User: My target is a sialate O-acetylesterase domain-containing protein from Eucalyptus grandis: MVSRATAAVKSGGTIRALLWYQGESDTVVQADAEAYRTNMEKLIGDIRTDLNSPSLLIIQVALASGEGKFVDTVRSAQLGITLPNVKCVDAKGLDLKRDRLHLTTTSQVRLGSMLADAFLASR

The starting design is an antibody Fv: VH: EVHLVESGGALVKPGGSLKLSCAASGFTKRIPIKSWVRQTPDKRLEWVATIRVKGGPEYYPDSVKGQFTISRDNAKNTLYLQMSSLKSEDTAMYYCSILTIEDETYWGQGTSVTVSS VL: DVLMTQTPLSLPVSLGDQASISCKSSQSLLSSGQNIYFEWYLQKPGQSPKLLVYKITERDSGVPDRFSGSGSGTDFTLKISRVEAEDLGTYYCFQGSKLLWAFGGGTKLEIK

Predicted complex (target, then binder):
Amino acid sequence: MVSRATAAVKSGGTIRALLWYQGESDTVVQADAEAYRTNMEKLIGDIRTDLNSPSLLIIQVALASGEGKFVDTVRSAQLGITLPNVKCVDAKGLDLKRDRLHLTTTSQVRLGSMLADAFLASR
Amino acid sequence: EVHLVESGGALVKPGGSLKLSCAASGFTKRIPIKSWVRQTPDKRLEWVATIRVKGGPEYYPDSVKGQFTISRDNAKNTLYLQMSSLKSEDTAMYYCSILTIEDETYWGQGTSVTVSS
Amino acid sequence: DVLMTQTPLSLPVSLGDQASISCKSSQSLLSSGQNIYFEWYLQKPGQSPKLLVYKITERDSGVPDRFSGSGSGTDFTLKISRVEAEDLGTYYCFQGSKLLWAFGGGTKLEIK
């Protein structure tokens, strides 16, 4: 299964940040991997518009793994986004389940800690 | 209870074809990976095909690449192995194997393929 | 392709003995980060193989603690601290770290 996780960090009913870990399926077809940056930048703009939050903090995770061979292409796109108030946390090297795609429970906890650190550093 | 039941094994002549099936039942957890593994008469184990259930590439060792094709029917919870141009060295017990999202491995009891003139 | 070489091919023991099985890979099994997908299986006569150990050291559910796996890189070992009758059979190592998965040739654990 494609790992798709988004989470909102809230305070007092206000969304303070959006945490984004997706892209494993975008590693299968070369065109999808090469389009990832453009598609993600559009998605960020659409989310900020829909939430009336033009500077909403987005914390993206660069992939630890992928379903296809273009993992590095998608990772480069994720690490390369320079939009304002968009940060990237790198999951490379975290421990994976035997399927070589999903993070272990321990690695999910580690990633959560890394995301929290990134959020706190942006306040 | 998890069951994997292989079928379709037969005696075939060299150059022949077979399609093996593996019916799975009793799963309550996701299964990201399914595989075929064969055991030759000398008891050696050889992995021969792997597929991700949710798409992605299929993988084969060079010994069977172009000869075997793995596929699945997720609605029927069934894994297939299409074998063509069979040779005597393809004689083996063929097992299906699954890996669950919780790192569990299950094997069926196998189906026997004999390639002999 | 990665070649997995097991030694010994046959390991006669008395019940209660310690047993040690070696598996060597032709290439280092290091993958991204610290993920090494190396496993041990036991096959008893008339049965399919069953997982004993995954990720080098992790025992599968229900596997007794007398089984321990160790190793790194290219050299891996399975130890059985006190062999019991239910431990007899053929042991196979397996690597899933490199693209083309491979089993070792097997080690038959049998009574002297």

How does it sit?

Advisor: It wraps a target loop running from L94 to H102. R98 forms a salt bridge with L:E39 and lies against H:L99, L:Y37 and L:Y54, while several binder residues hydrogen-bond to the loop's backbone. H: and L: mark the heavy and light chains, each numbered sequentially, and unprefixed residues are the target's. All structures and binding effects here are predictions, not laboratory measurements.

User: What comes of G to S at position H:56 with L to Y at H:99?

Advisor: This variant is expected to be a much weaker binder. H:G56 only grazes E67, whereas H:L99 rests against R98 and D99. Tyrosine may crowd that spot, but the variant has no reliable pose and the edits cannot be separated. The starting design remains the template, the best so far.

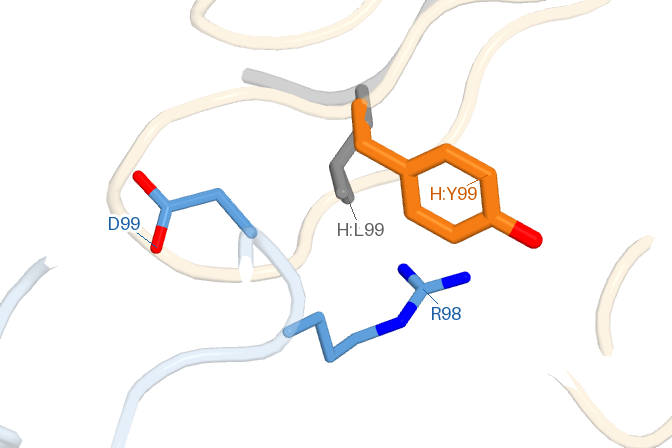
L to Y at H:99 is overlaid on the earlier pose near R98 and D99, with the old side chain gray, the new orange and target residues blue. In every panel, a dashed line is a polar contact in that particular model; some don't hold up in repeat predictions, and the text doesn't count them.

User: How about R to H at position H:52, L to T at H:99 and G to D at L:96?

Advisor: The set is computed to be strongly unfavorable. Besides shrinking H:L99, it alters H:R52 and L:G96, which hydrogen-bond to the D99 backbone and R100 respectively. Histidine may lack arginine's reach, though the new contacts are uncertain.

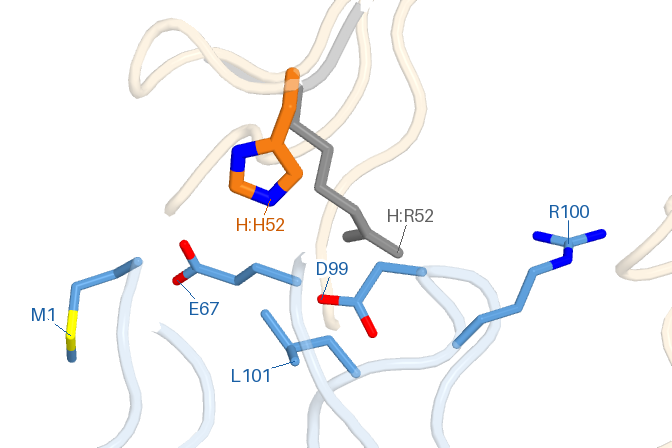
R to H at H:52 is overlaid on the earlier pose near E67, D99 and L101.

User: And Y to M at position L:37, E to A at L:39 and Y to A at L:54?

Advisor: A far weaker binder is expected, with no dependable placement. Together these edits strip two aromatic rings and a negative charge from around R98, plausibly dismantling its pocket.

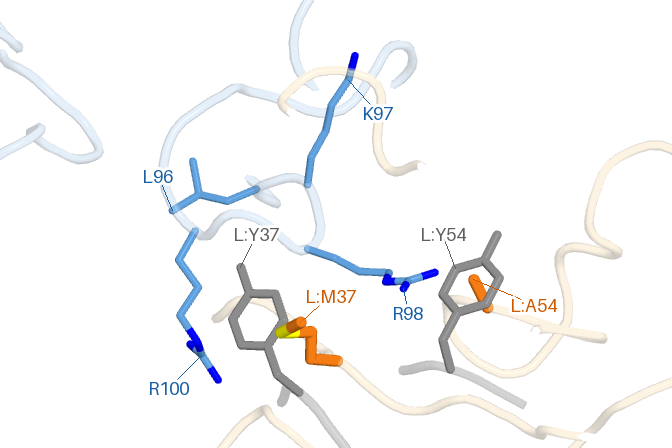
Y to M at L:37 and Y to A at L:54 appear with L96, K97, R98 and R100.

User: What about L to Q at position H:99 alone?

Advisor: It is computed to be highly unfavorable. Leucine's fit against R98 and D99 gives way to an uncertain pose. Glutamine is similar in size but polar, suggesting that this spot needs a nonpolar surface.

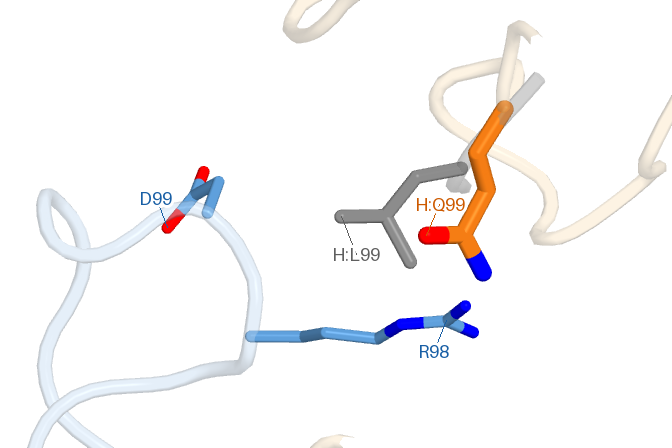
L to Q at H:99 appears with R98 and D99.

User: How do P to A at position H:32, D to L at H:103 and G to E at L:33 fare?

Advisor: The result is expected to be a much weaker binder. In the template, H:P32 touches D99, H:D103 hydrogen-bonds to R98, and L:G33 brushes G93. Leucine cannot make aspartate's side-chain bond, but without a trustworthy pose no single edit takes the blame.

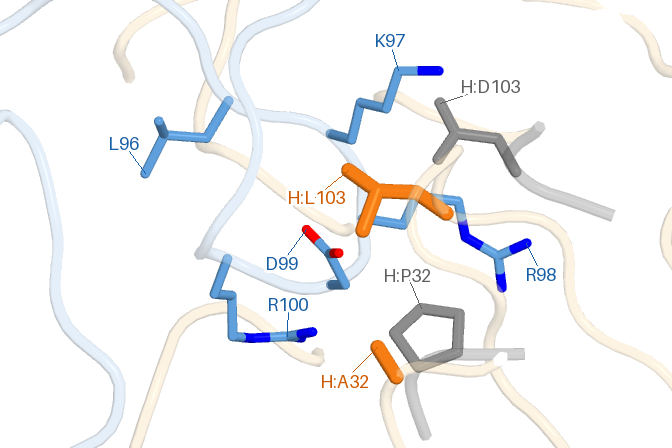
D to L at H:103 and P to A at H:32 are overlaid on the earlier pose near K97, R98 and D99.

User: What follows from R to E at position H:52 with N to I at L:35?

Advisor: This pair is computed to be very unfavorable, and it cannot be placed reliably. Neither new side chain can donate hydrogen bonds, so the links from H:R52 to the D99 backbone and from L:N35 to those of L94 and L96 are probably lost.

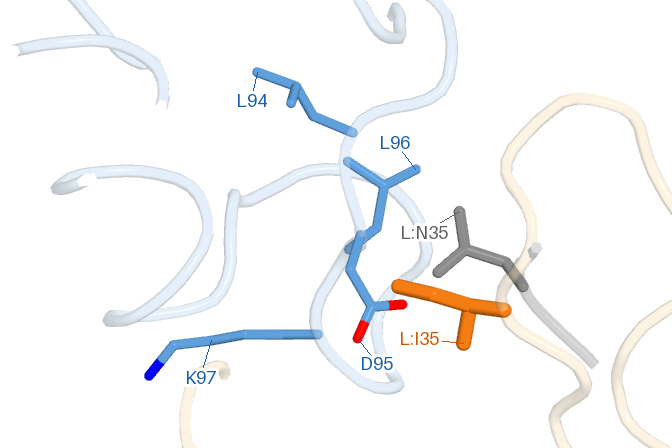
N to I at L:35 is overlaid on the earlier pose near L94, D95 and L96.

User: And L to R at position H:99?

Advisor: Again a far weaker binder is expected, with no clear pose. Although D99 offers an opposite charge, arginine would put a long, positive side chain beside R98, where compact, nonpolar leucine seems to fit. The template is unchanged.

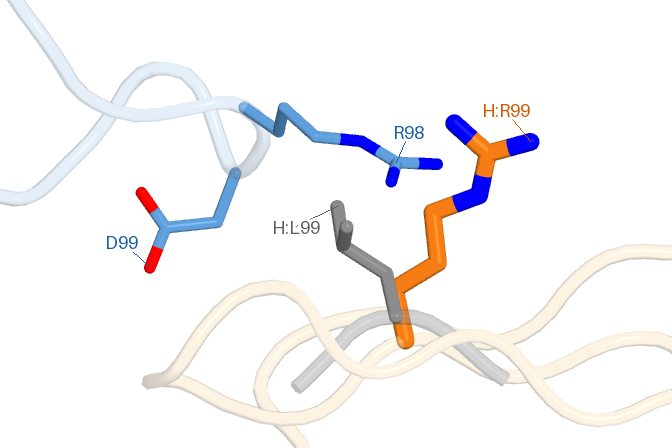
L to R at H:99 appears with R98 and D99.

User: What does G to S at position H:55 do?

Advisor: It is computed to be favorable and enters the template. Glycine has no steady contact, while serine touches and hydrogen-bonds to E67, likely adding an anchor outside the main loop. H:R52 also reaches E67, and L:L99 replaces L:W101 against R100.

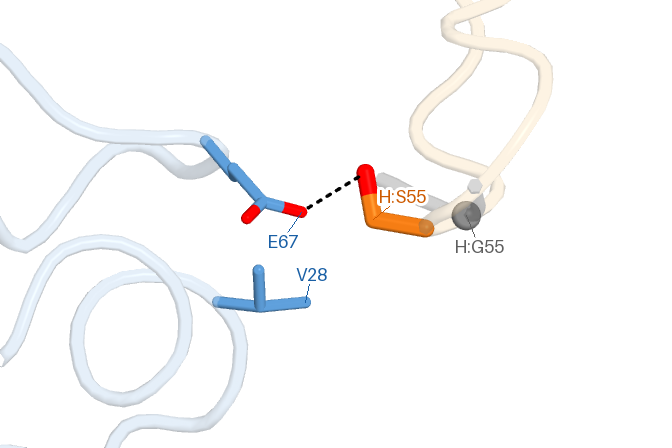
G to S at H:55 appears with V28 and E67.

User: What about a round with P to T at position H:32, P to V at H:57 and T to E at H:105?

Advisor: This is expected to be a stronger binder, and all three edits carry forward. H:T32 adds a hydrogen bond to D99, position H:57 shifts its contact from V28 to K69, and H:E105 turns a hydrogen bond with R98 into a salt bridge. H:D103 loses a backbone bond to R98. Better polar pairing may explain the gain, but no edit is isolated.

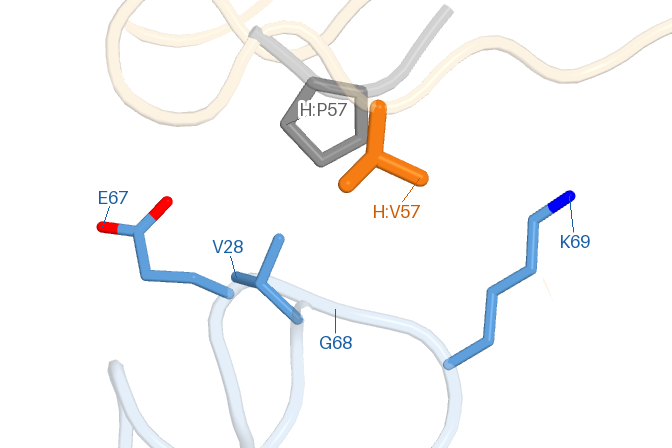
P to V at H:57 appears with V28, E67 and K69.

User: And G to N at position L:33 with N to Q at L:35?

Advisor: The pair is computed to be neutral, so the template stays. L:N33 makes only glancing contacts, and L:Q35 hydrogen-bonds to the backbone at G93 instead of L94 and L96. Gains and losses, here and elsewhere, may cancel.

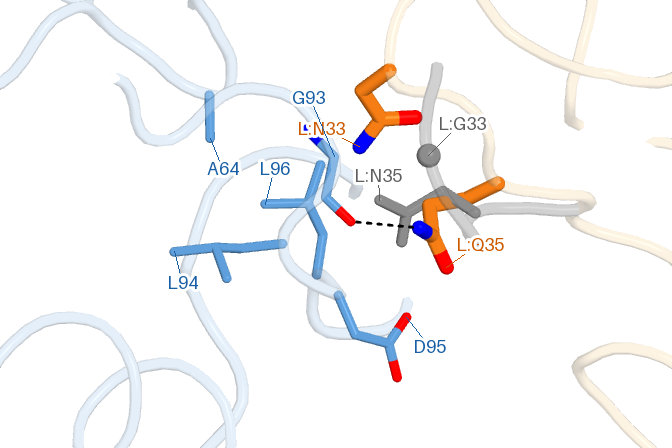
G to N at L:33 and N to Q at L:35 appear with G93, L94 and L96.

User: How about I to R at position H:101 with F to Y at L:94?

Advisor: Binding is expected to be about the same, and neither is kept. H:R101 retains the contact with H102 and its own backbone's bond to K97, perhaps why the nearby like charge of K97 is tolerated. Position L:94 loses only a faint touch on R100.

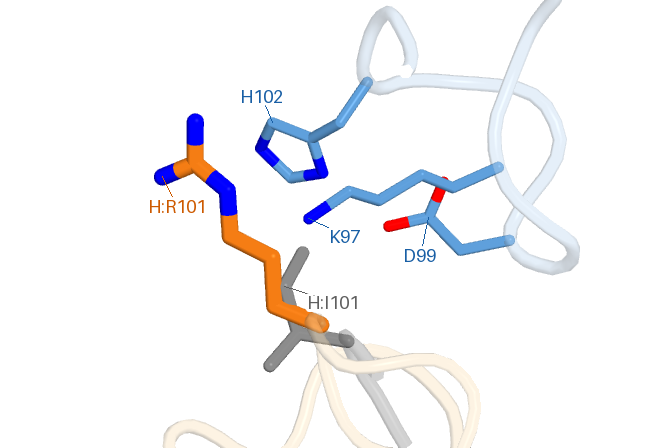
I to R at H:101 appears with K97, D99 and H102.

User: What happens with E to W at position H:102?

Advisor: It is computed to make little difference and is not adopted. A salt bridge to K97 becomes a marginal contact, suggesting that this charge pair contributes little, or that a bridge gained between L:K55 and D95 compensates.

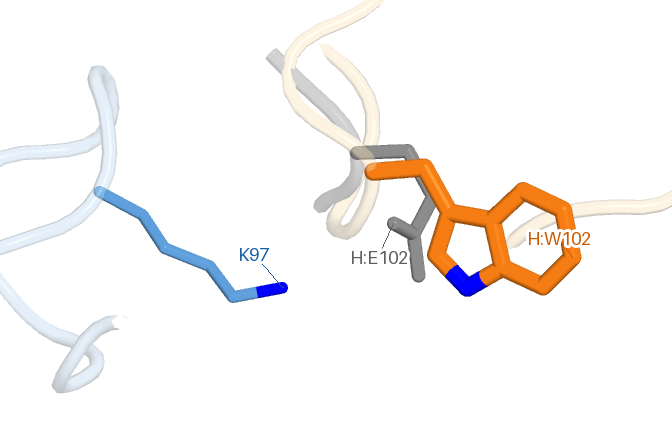
E to W at H:102 appears with K97.

User: And Q to K at position L:34?

Advisor: A comparable binder is expected, leaving the template as it is. Glutamine only skims D95 and lysine finds no steady partner, so little seems at stake.

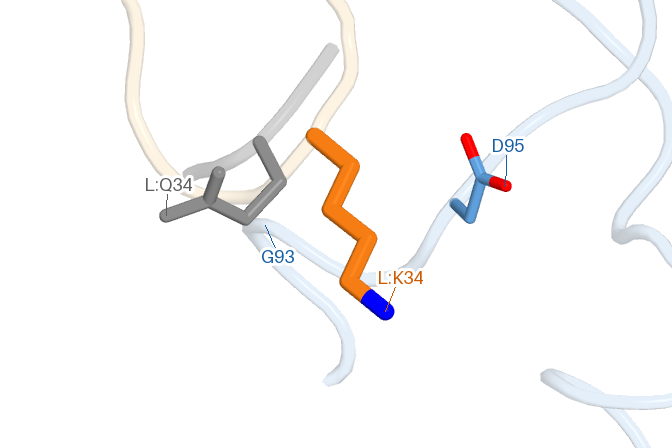
Q to K at L:34 appears with G93 and D95.

User: What about G to N at position L:33 with Y to F at L:37?

Advisor: This round is computed to be favorable and gives the new template. L:N33 forms a backbone-to-backbone hydrogen bond with G93. L:Y37 lies against only R100 in the outgoing template, whereas L:F37 meets L96, R98 and R100, perhaps settling closer without the hydroxyl. H:V57 and H:Y59 also gain contacts with E67. The earlier neutral round with L:N33 included another edit, so the credit here stays shared.

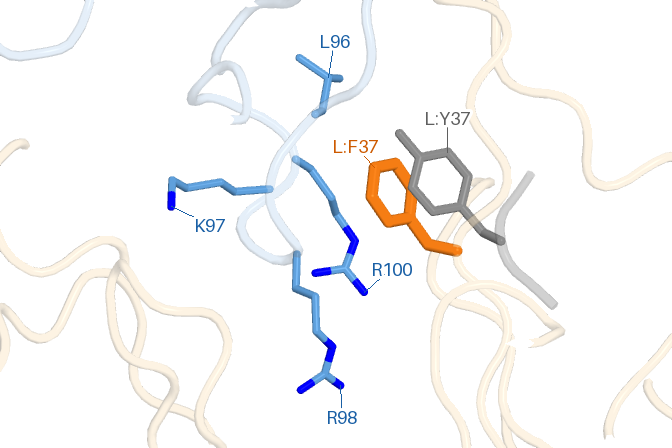
Y to F at L:37 appears with L96, R98 and R100.

User: How does W to F at position L:101 fare?

Advisor: It is computed to be neutral and is left out. Tryptophan is back against R100 in this template, and phenylalanine keeps that contact, so a smaller ring apparently suffices.

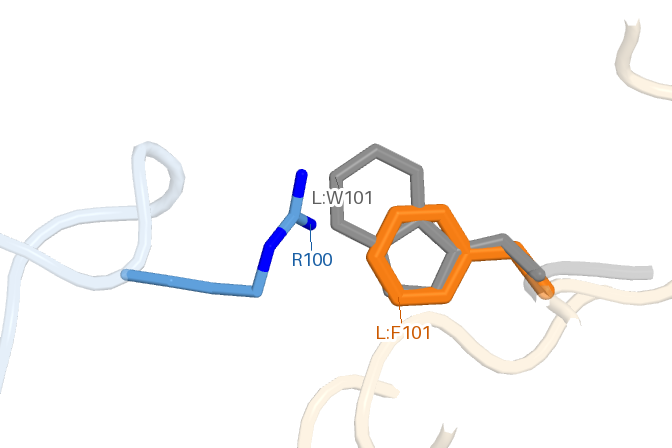
W to F at L:101 appears with R100.

User: And N to Q at position L:35 alone?

Advisor: No real change in binding is expected, so asparagine stays. Glutamine keeps the hydrogen bond to the L96 backbone, while L:N33 trades its G93 bond for the one to L94, which may compensate.

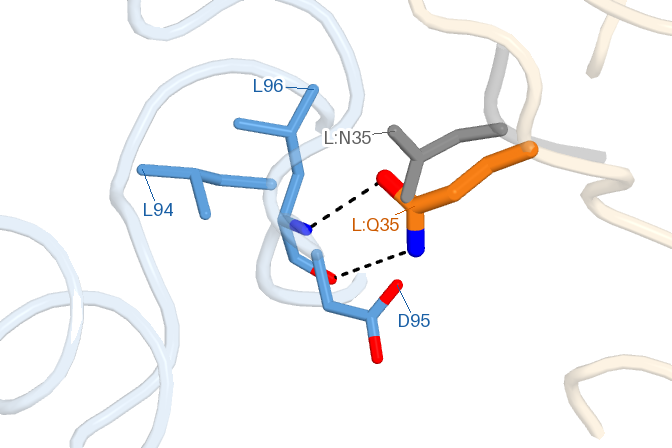
N to Q at L:35 appears with L94, D95 and L96.

User: Which design is best overall?

Advisor: The current template, expected to be a far stronger binder than the start: VH: EVHLVESGGALVKPGGSLKLSCAASGFTKRITIKSWVRQTPDKRLEWVATIRVKSGVEYYPDSVKGQFTISRDNAKNTLYLQMSSLKSEDTAMYYCSILTIEDEEYWGQGTSVTVSS VL: DVLMTQTPLSLPVSLGDQASISCKSSQSLLSSNQNIFFEWYLQKPGQSPKLLVYKITERDSGVPDRFSGSGSGTDFTLKISRVEAEDLGTYYCFQGSKLLWAFGGGTKLEIK

It carries H:T32, H:S55, H:V57, H:E105, L:N33 and L:F37, and its interface is predicted with confidence.

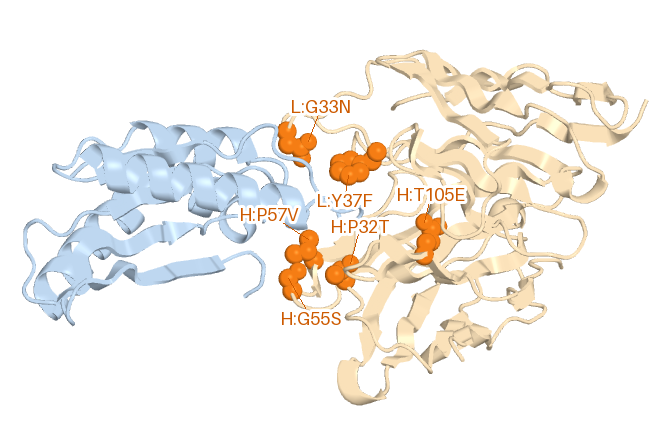
The whole complex shows the target in pale blue, the binder in pale orange and the changed side chains as orange spheres.

User: What does this target want from a binder?

Advisor: The predictions favor enclosing R98 with acids at L:39 and H:105, aromatic rings at L:37 and L:54, and leucine at H:99. They favor holding the loop's backbone through H:R52, H:D103, L:N33 and an amide at L:35, with small hydroxyl side chains at H:32 near D99 and at H:55 facing E67. Positions H:101, H:102, L:34 and L:101 tolerate the substitutions tried. The predictions argue against polar or bulky replacements at H:99, and against combined edits that strip the R98 pocket or remove hydrogen bonds to the loop's backbone.